Editing an antibody Fv against a gammaproteobacterial transcriptional regulator

The target is a transcriptional regulator from Gammaproteobacteria, possibly a single domain of it.

Target sequence: MLQLIDEQDTQQAFAEYLKTKRKQAKLSREKLAVKSGVPAPTIKKFENTGQISLRQFLLLWLSLDNIS

Starting antibody, with each chain numbered sequentially: VH: EVQLVESGPALVKPTQTLTLTCSFSGFSLSNGIILISWIRQPPGKALEWLALILYAGGLSYITYSSSLKTRLTISKDTSKSQVVLTMTNMDPVDTATYYCARLNLSLNNKGLGLDLWGRGTLVTVSS VL: QPVLTQPPSASGTPGQRVTISCSGSSSIIGGNDISWYQQVPGTAPKLLIYGNSNRPSGVPDRFSGSKSATSASLAISGLQSEDEADYYCAAWRDDSDYFTVFGGGTKLTVL

The predicted pose of the binder on its target:
């Protein structure tokens, strides 16, 4: 069953996933900020807490998902 | 050219659980993101947002209207192009047309909107 | 729960300009993007405006949107009989349990 996980746990899972993608692409938070348009402090907060707006999450996702 | 089609029962008795399915057609697998919202509209009344699911990279983010949170469950069936809404303890006041709609990822214009709607399905809750 | 207030009705004659208002707190309107939806009776809603003032492809330029700190407006110029419909504003609350909050709707009659 694809069930609701606690909101905090779900946001942490997305943060870990995208942090791993950023590191695999060998991007600093500063370089990802330039690529995505999401400020580096926001990226740091997201990676540490899972907290981010939906729009900024999608900007990060699209920036990291398109890396080949 | 994504199309959305809602399916489910037209009639539900009070206290029963409603299960609705939103099926995709024309979906492209290359985008990798599913972002679907459920909205309802009682006859002659305003639109009411119910829930949102984001599915990407094998992960789900789900949020519900806080007033209905304890009664709602939304999920994605990973083996089908479907999103499922379940609403428990139905009451006659829940009689409405239920819509699923796609949230558009218009990053170029820095805006979001529900740009593709299913035709809706009327659910009547009555003895 | 946040509230967006619309007049319940509006009217105009063909060729006129009509505006439909959407009022709310500065936190719901000033802090969020506004979208607008058209619903012809018996049909599903259709997106007219997103991001306060942008039109998706296929929406005529006689539809326009604007926003201030506590109000948003949909303007329809060159009013046509097919514009007779219900119109809803919506606000995106990107940082809470309510991603979309709809206004109460405005029934537009074309005389």
């Amino acid at each position: 069953m694809l069930q609701l996980i606690d909101e905090q746990d779900t946001q942490q899972a997305f943060a870990e996933y995208l942090k791993t993608k950023r590191k695999q692409a060998k991007l600093s938070r500063e370089k990802l900020a330039v690529k995505s348009g999401v400020p580096a402090p926001t990226i740091k907060k997201f990676e540490n807490t899972g907290q981010i707006s939906l729009r900024q999450f999608l900007l990060l996702w699209l920036s990291l998902d398109n890396i080949s | 050219e994504v199309q959305l089609v809602e399916s489910g029962p037209a009639l539900v008795k009070p206290t029963q659980t409603l299960t609705l399915t939103c099926s995709f057609s024309g979906f492209s697998l290359s985008n990798g993101i599913i972002l679907i919202s459920w909205i309802r509209q009682p006859p002659g009344k305003a639109l009411e947002w119910l829930a949102l699911i984001l599915y990407a990279g094998g992960l789900s983010y789900i949020t519900y209207s806080s007033s209905l949170k304890t009664r709602l469950t939304i999920s994605k069936d990973t083996s089908k192009s479907q999103v499922v809404l379940t609403m428990t303890n139905m009451d006659p006041v829940d009689t409405a047309t239920y819509y699923c709609a796609r949230l558009n990822l218009s990053l170029n214009n820095k805006g979001l909107g529900l740009d593709l709607w299913g035709r809706g399905t009327l659910v009547t809750v009555s003895s | 729960q946040p509230v967006l207030t619309q007049p319940p009705s509006a009217s105009g004659t063909p060729g006129q300009r009509v505006t439909i208002s959407c009022s709310g707190s500065s936190s719901i309107i000033g802090g969020n993007d506004i979208s607008w939806y058209q619903q012809v009776p018996g049909t599903a809603p259709k997106l007219l405006i997103y991001g306060n003032s942008n039109r998706p492809s296929g929406v005529p330029d006689r539809f326009s949107g604007s926003k201030s700190a506590t109000s948003a407006s949909l303007a329809i110029s060159g009013l046509q009989s097919e514009d007779e419909a219900d119109y809803y504003c919506a606000a995106w609350r990107d940082d809470s349990d309510y991603f979309t909050v709809f206004g109460g709707g405005t029934k537009l009659t074309v005389l």

Every structure and binding outcome described here comes from computation rather than experiment.

1. The edit S to F at heavy-chain position 60, in CDR-H2, makes no appreciable difference to predicted binding. The serine only grazes target T10 and F14, whereas the phenylalanine rests against target L2. The antibody shifts, however, and heavy-chain Y61 loses its contact with target Q11, so gain and loss may cancel. The starting design remains the current lead.

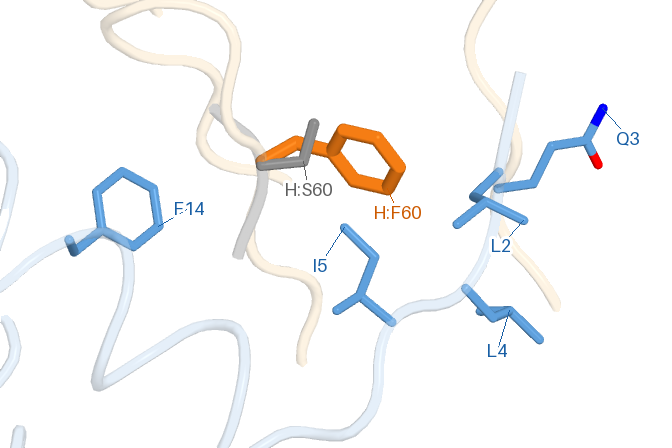
S to F at heavy-chain position 60, with the old side chain in gray, the new one in orange, and target L2, Q3, L4, I5 and F14 in blue. Dashes in these pictures mark polar contacts in a single prediction; the discussion ignores those that don't recur across predictions.

2. Here A to W at heavy-chain position 56, in CDR-H2, is examined. Predicted binding is essentially unaffected. Alanine touches target W61, and the much larger indole also reaches target F14 and Y17. In the altered pose, light-chain D94 forms a salt bridge with target R55, but heavy-chain L59 and Y61 give up packing. The edit appears to trade contacts, and it is not kept.

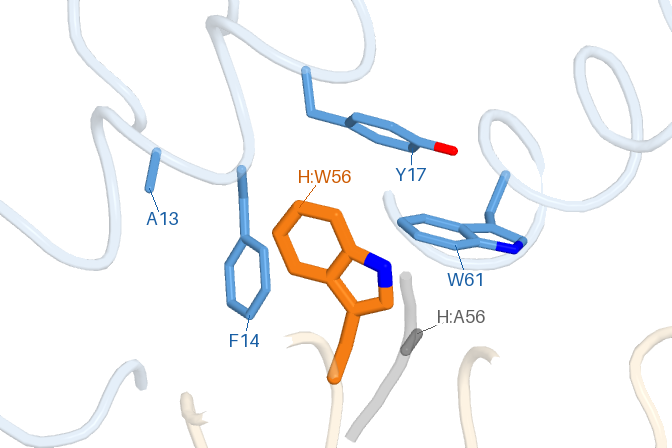
A to W at heavy-chain position 56, with target A13, F14, Y17 and W61.

3. With Y to R at heavy-chain position 55, also in CDR-H2, the modelled affinity stays about where it was. Neither side chain makes a lasting contact with the target, so the new positive charge has no evident partner. The pose moves, and heavy-chain Y61 again leaves target Q11. The current lead is unchanged.

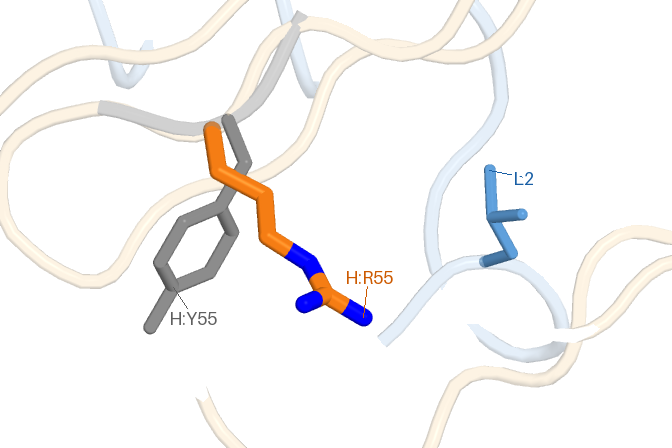
Y to R at heavy-chain position 55, with target L2.

4. Predicted affinity following F to T at light-chain position 99, in CDR-L3, turns out far higher. The phenylalanine lies against target L54, while the smaller threonine has no stable target contact. Instead, heavy-chain L112 now meets target L54. A plausible inference is that the ring obstructs a better fit between these two leucines. The edit is carried forward into the current lead.

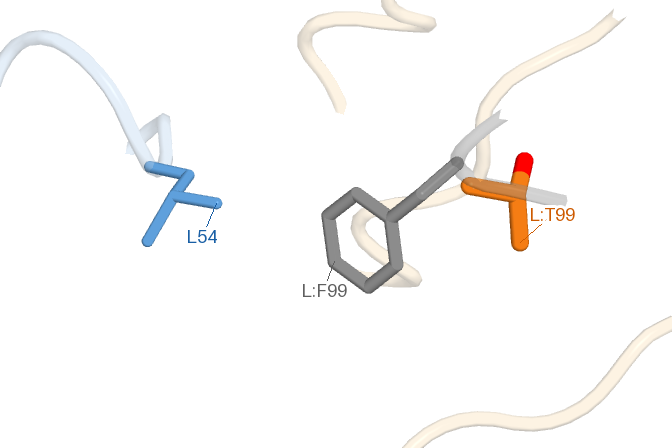
F to T at light-chain position 99, with target L54.

5. By the model's reckoning, Y to A at heavy-chain position 61, in CDR-H2, gives a weaker binder than the current lead. Tyrosine spans target E7, T10, Q11 and F14 along one face of a helix, a surface that a methyl group cannot cover. The pose also shifts, parting light-chain D94 from target S53 and breaking the hydrogen bond between light-chain Y98 and target I52. Tyrosine is retained.

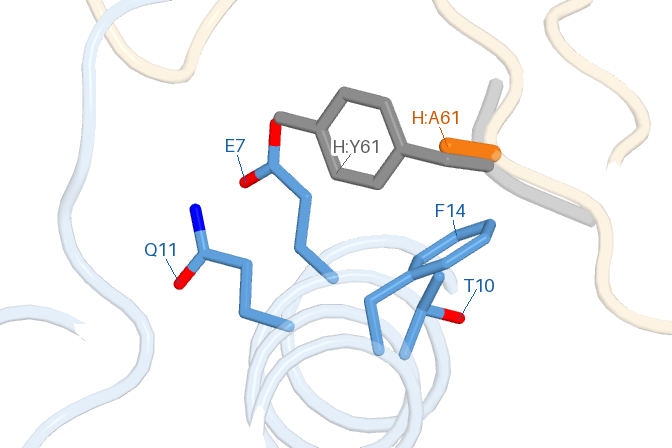
Y to A at heavy-chain position 61, with target E7, T10, Q11 and F14.

6. The variant with S to L at heavy-chain position 60 is expected to bind about as strongly as the current lead. Like serine, leucine merely brushes target T10 and F14, so its extra hydrophobic surface seems to go unused. Elsewhere, heavy-chain L35 loses contact with target L58. The edit is set aside.

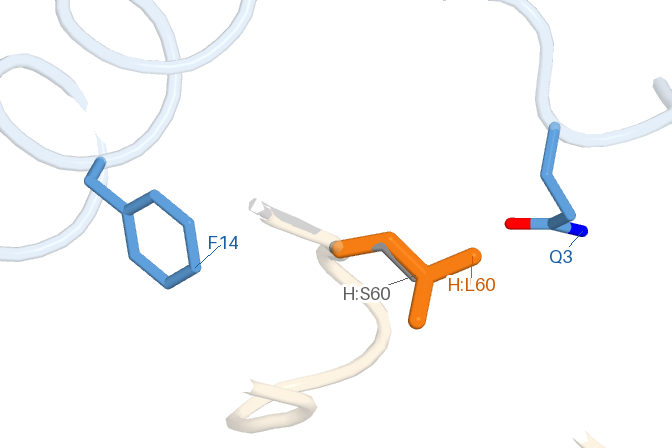
S to L at heavy-chain position 60, with target Q3 and F14.

7. The edit W to L at light-chain position 92, in CDR-L3, brings a gain in predicted binding. Neither residue holds a steady contact with the target. Heavy-chain Y61 acquires a hydrogen bond to target E7, while heavy-chain L35 leaves target L58. Removing the bulky indole may let the loops settle differently, but the contacts do not establish the cause. The current lead now carries light-chain L92 and T99.

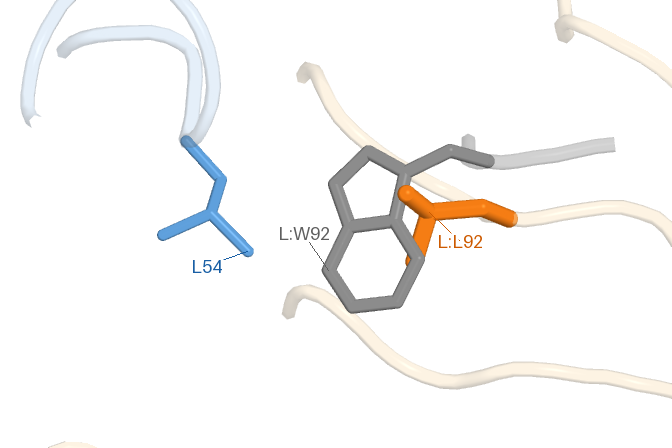
W to L at light-chain position 92, with target L54.

8. This round examines K to E at heavy-chain position 110, in CDR-H3. Computed binding is little affected. Glutamate could in principle pair with target R55, but like lysine it hardly reaches that residue. The hydrogen bond from heavy-chain Y61 to target E7 disappears without evident cost, which argues against it as the explanation for round 7. Lysine stays.

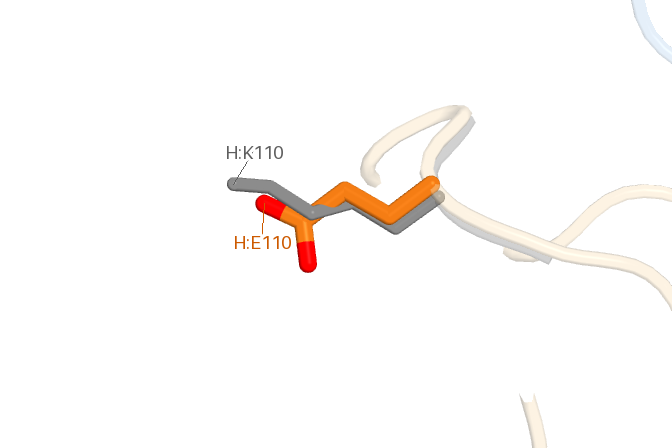
K to E at heavy-chain position 110, with no target residue near enough to be drawn.

9. With S to I at heavy-chain position 30, in CDR-H1, the predicted affinity holds roughly level. Serine has no regular partner on the target, whereas isoleucine makes a hydrophobic contact with target L62. Heavy-chain Y61 again loses its hydrogen bond to target E7. The added packing apparently contributes little, and the edit is not adopted.

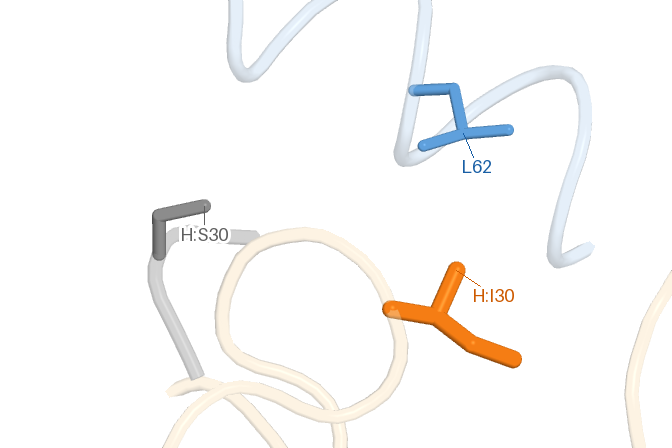
S to I at heavy-chain position 30, with target L62 and the old binder overlaid on the new pose.

10. Modelled affinity following S to L at heavy-chain position 60, now tested alongside light-chain L92, turns out about the same. This time leucine lies against target I5 and D6, and its backbone hydrogen-bonds to target D9. Its neighbours gain contacts too, but heavy-chain Y61 abandons target E7 and T10. The same edit can thus make different contacts in a different background without any net benefit. Serine is kept.

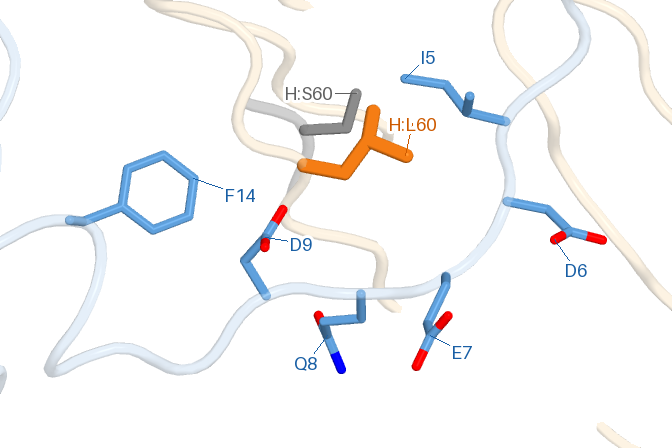
S to L at heavy-chain position 60, with target I5 through D9 and F14.

11. The model rates the variant with Y to L at light-chain position 98, in CDR-L3, a weaker binder than the current lead. Tyrosine hydrogen-bonds to the backbone of target I52 and sits against target S53 and L54. Leucine, which has no hydroxyl, keeps only the contact with target L54. Light-chain D95 picks up target S53, but that seems a poor substitute for the ring and its hydrogen bond. The edit is dropped.

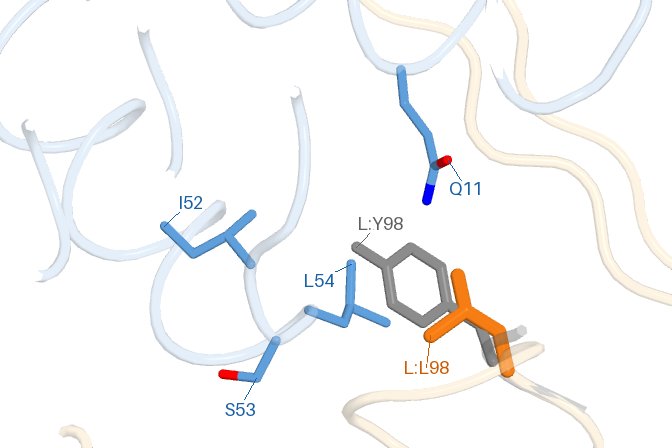
Y to L at light-chain position 98, with target Q11, I52, S53 and L54.

12. The variant with D to Y at light-chain position 94, in CDR-L3, is predicted to bind less strongly. Aspartate hydrogen-bonds to the backbone of target L54 and R55, where a helix begins. Backbone NH groups in a helix's first turn lack partners within the helix, and a short carboxylate side chain suits them well. Tyrosine retains only packing against target S53, so loss of this cap is the likely cause. Aspartate remains.

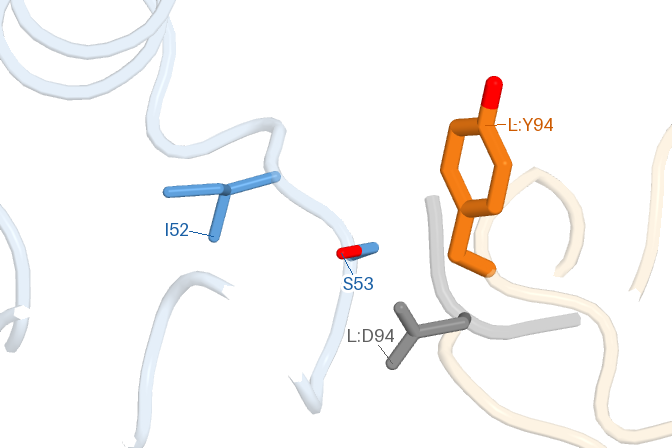
D to Y at light-chain position 94, with target I52 and S53 and the old binder overlaid on the new pose.

13. The edit Y to P at light-chain position 98 results in a loss of computed binding. Proline, like leucine, touches target L54 but gives up target I52 and S53. It also constrains the backbone, which may explain why the pose changes and light-chain D94 loses its main-chain hydrogen bond with target L54. New hydrogen bonds to target Q11 evidently do not compensate, and the current lead stands.

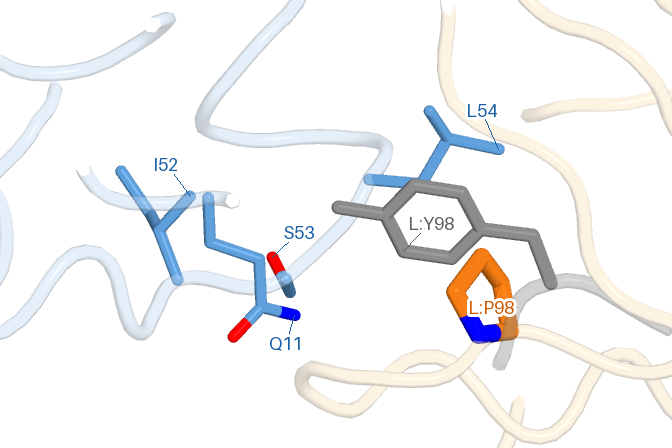
Y to P at light-chain position 98, with target Q11, I52, S53 and L54.

14. Here S to K at heavy-chain position 30 is examined. Modelled binding is much as before. Lysine reaches target L62, which serine does not, presumably using the hydrocarbon part of its side chain. As with isoleucine in round 9, this extra contact appears to count for little. The edit is not carried forward.

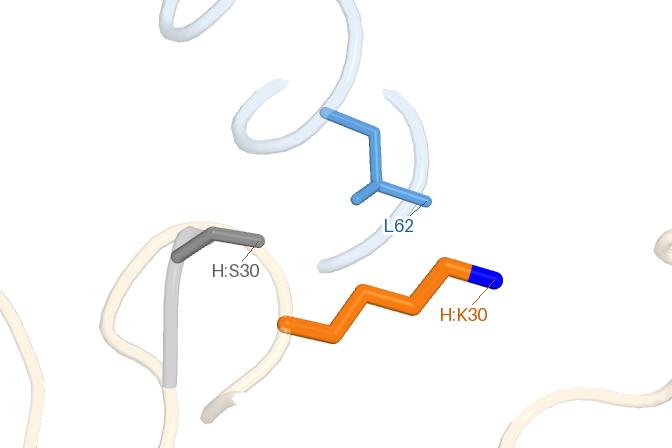
S to K at heavy-chain position 30, with target L62 and the old binder overlaid on the new pose.

15. With L to V at heavy-chain position 103, in CDR-H3, the predicted affinity falls. Leucine only skims target L54, and the shorter, beta-branched valine has no consistent target contact. As the antibody repositions, some contacts form, but heavy-chain L105 leaves target R55 and heavy-chain N31 leaves target L62. Leucine may therefore matter mainly in shaping the loop, and it is retained.

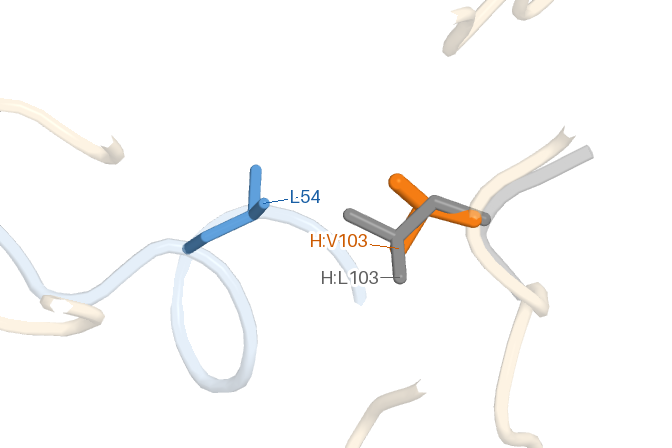
L to V at heavy-chain position 103, with target L54.

16. Computed affinity following L to Y at heavy-chain position 112, in CDR-H3, turns out far lower. Leucine nestles against target L54 and R55, while tyrosine holds neither. The pose shifts, and heavy-chain I33, L35 and L105 lose their contacts with target L58, L54 and R55, respectively. The ring probably cannot fit the leucine's space, in keeping with the crowding inferred in round 4. The edit is discarded.

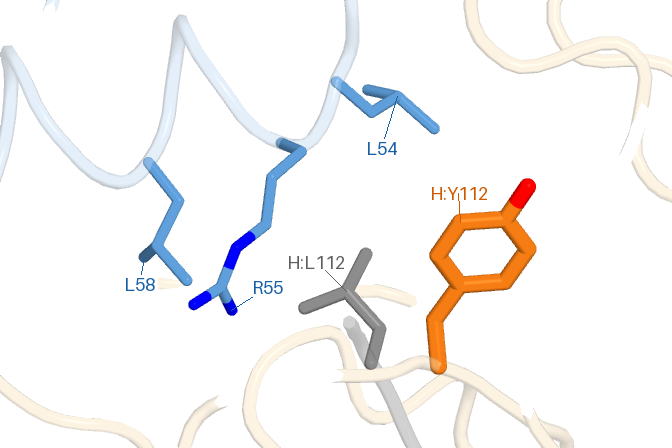
L to Y at heavy-chain position 112, with target L54, R55 and L58.

17. By the model's reckoning, L to Y at heavy-chain position 59, in CDR-H2, gives about as good a binder as the current lead. Leucine contacts target A13, F14 and Y17, and tyrosine keeps the first two. Heavy-chain Y61 meanwhile gains target F14 but loses target T10 and its hydrogen bond to target E7. This surface seems to accept either side chain, and leucine stays.

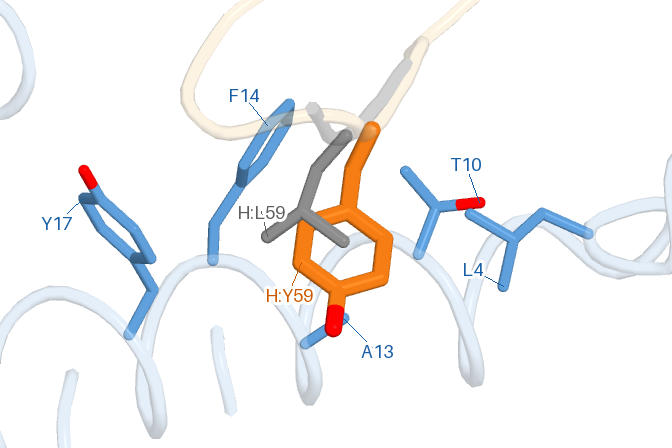
L to Y at heavy-chain position 59, with target L4, T10, A13, F14 and Y17.

18. The variant with K to A at heavy-chain position 110 is expected to bind about as strongly as the current lead. Lysine's glancing contact with target R55 vanishes, and alanine makes none of its own. Together with round 8, this suggests that neither charge nor length matters much here. The edit is not kept.

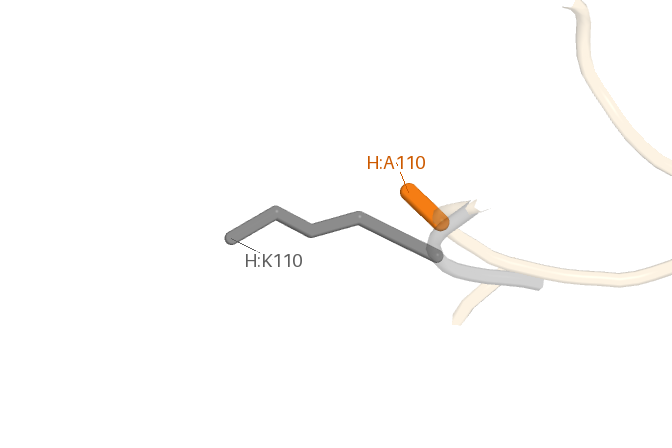
K to A at heavy-chain position 110, with no target residue near enough to be drawn.

The best design overall combines F to T at light-chain position 99 with W to L at light-chain position 92, and it is predicted to bind far better than the starting antibody, with a confidently modelled interface.

Final sequence: VH: EVQLVESGPALVKPTQTLTLTCSFSGFSLSNGIILISWIRQPPGKALEWLALILYAGGLSYITYSSSLKTRLTISKDTSKSQVVLTMTNMDPVDTATYYCARLNLSLNNKGLGLDLWGRGTLVTVSS VL: QPVLTQPPSASGTPGQRVTISCSGSSSIIGGNDISWYQQVPGTAPKLLIYGNSNRPSGVPDRFSGSKSATSASLAISGLQSEDEADYYCAALRDDSDYTTVFGGGTKLTVL

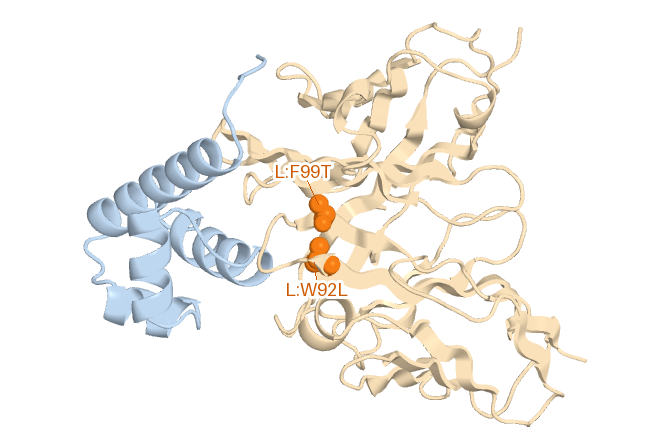
The whole final complex, with the target in pale blue, the binder in pale orange and the edited light-chain L92 and T99 side chains as orange spheres.

The predictions favor a binder that fits closely around target I52 through R55, where a loop enters a helix. The target backbone there calls for hydrogen-bonding partners, supplied by the short carboxylate of light-chain D94 and the tyrosine at light-chain position 98. Target L54 and R55 are best served by leucine at heavy-chain position 112, apparently supported by heavy-chain L103. On the target helix bearing E7, T10 and Q11, a broad tyrosine at heavy-chain position 61 is preferred to alanine. Nonpolar heavy-chain I33, L54, A56, L59 and L105 cover the hydrophobic surface that includes target F14, F57, L58 and W61.

The predictions disfavor the large aromatic rings at light-chain positions 92 and 99 and heavy-chain position 112, as well as edits that sacrifice hydrogen bonds to the target backbone. They show no net reward for extra contacts from heavy-chain positions 30, 56 and 60, or for charge changes at heavy-chain positions 55 and 110. Against this target, they favor trimming bulk near target L54 while preserving the side chains that already fit.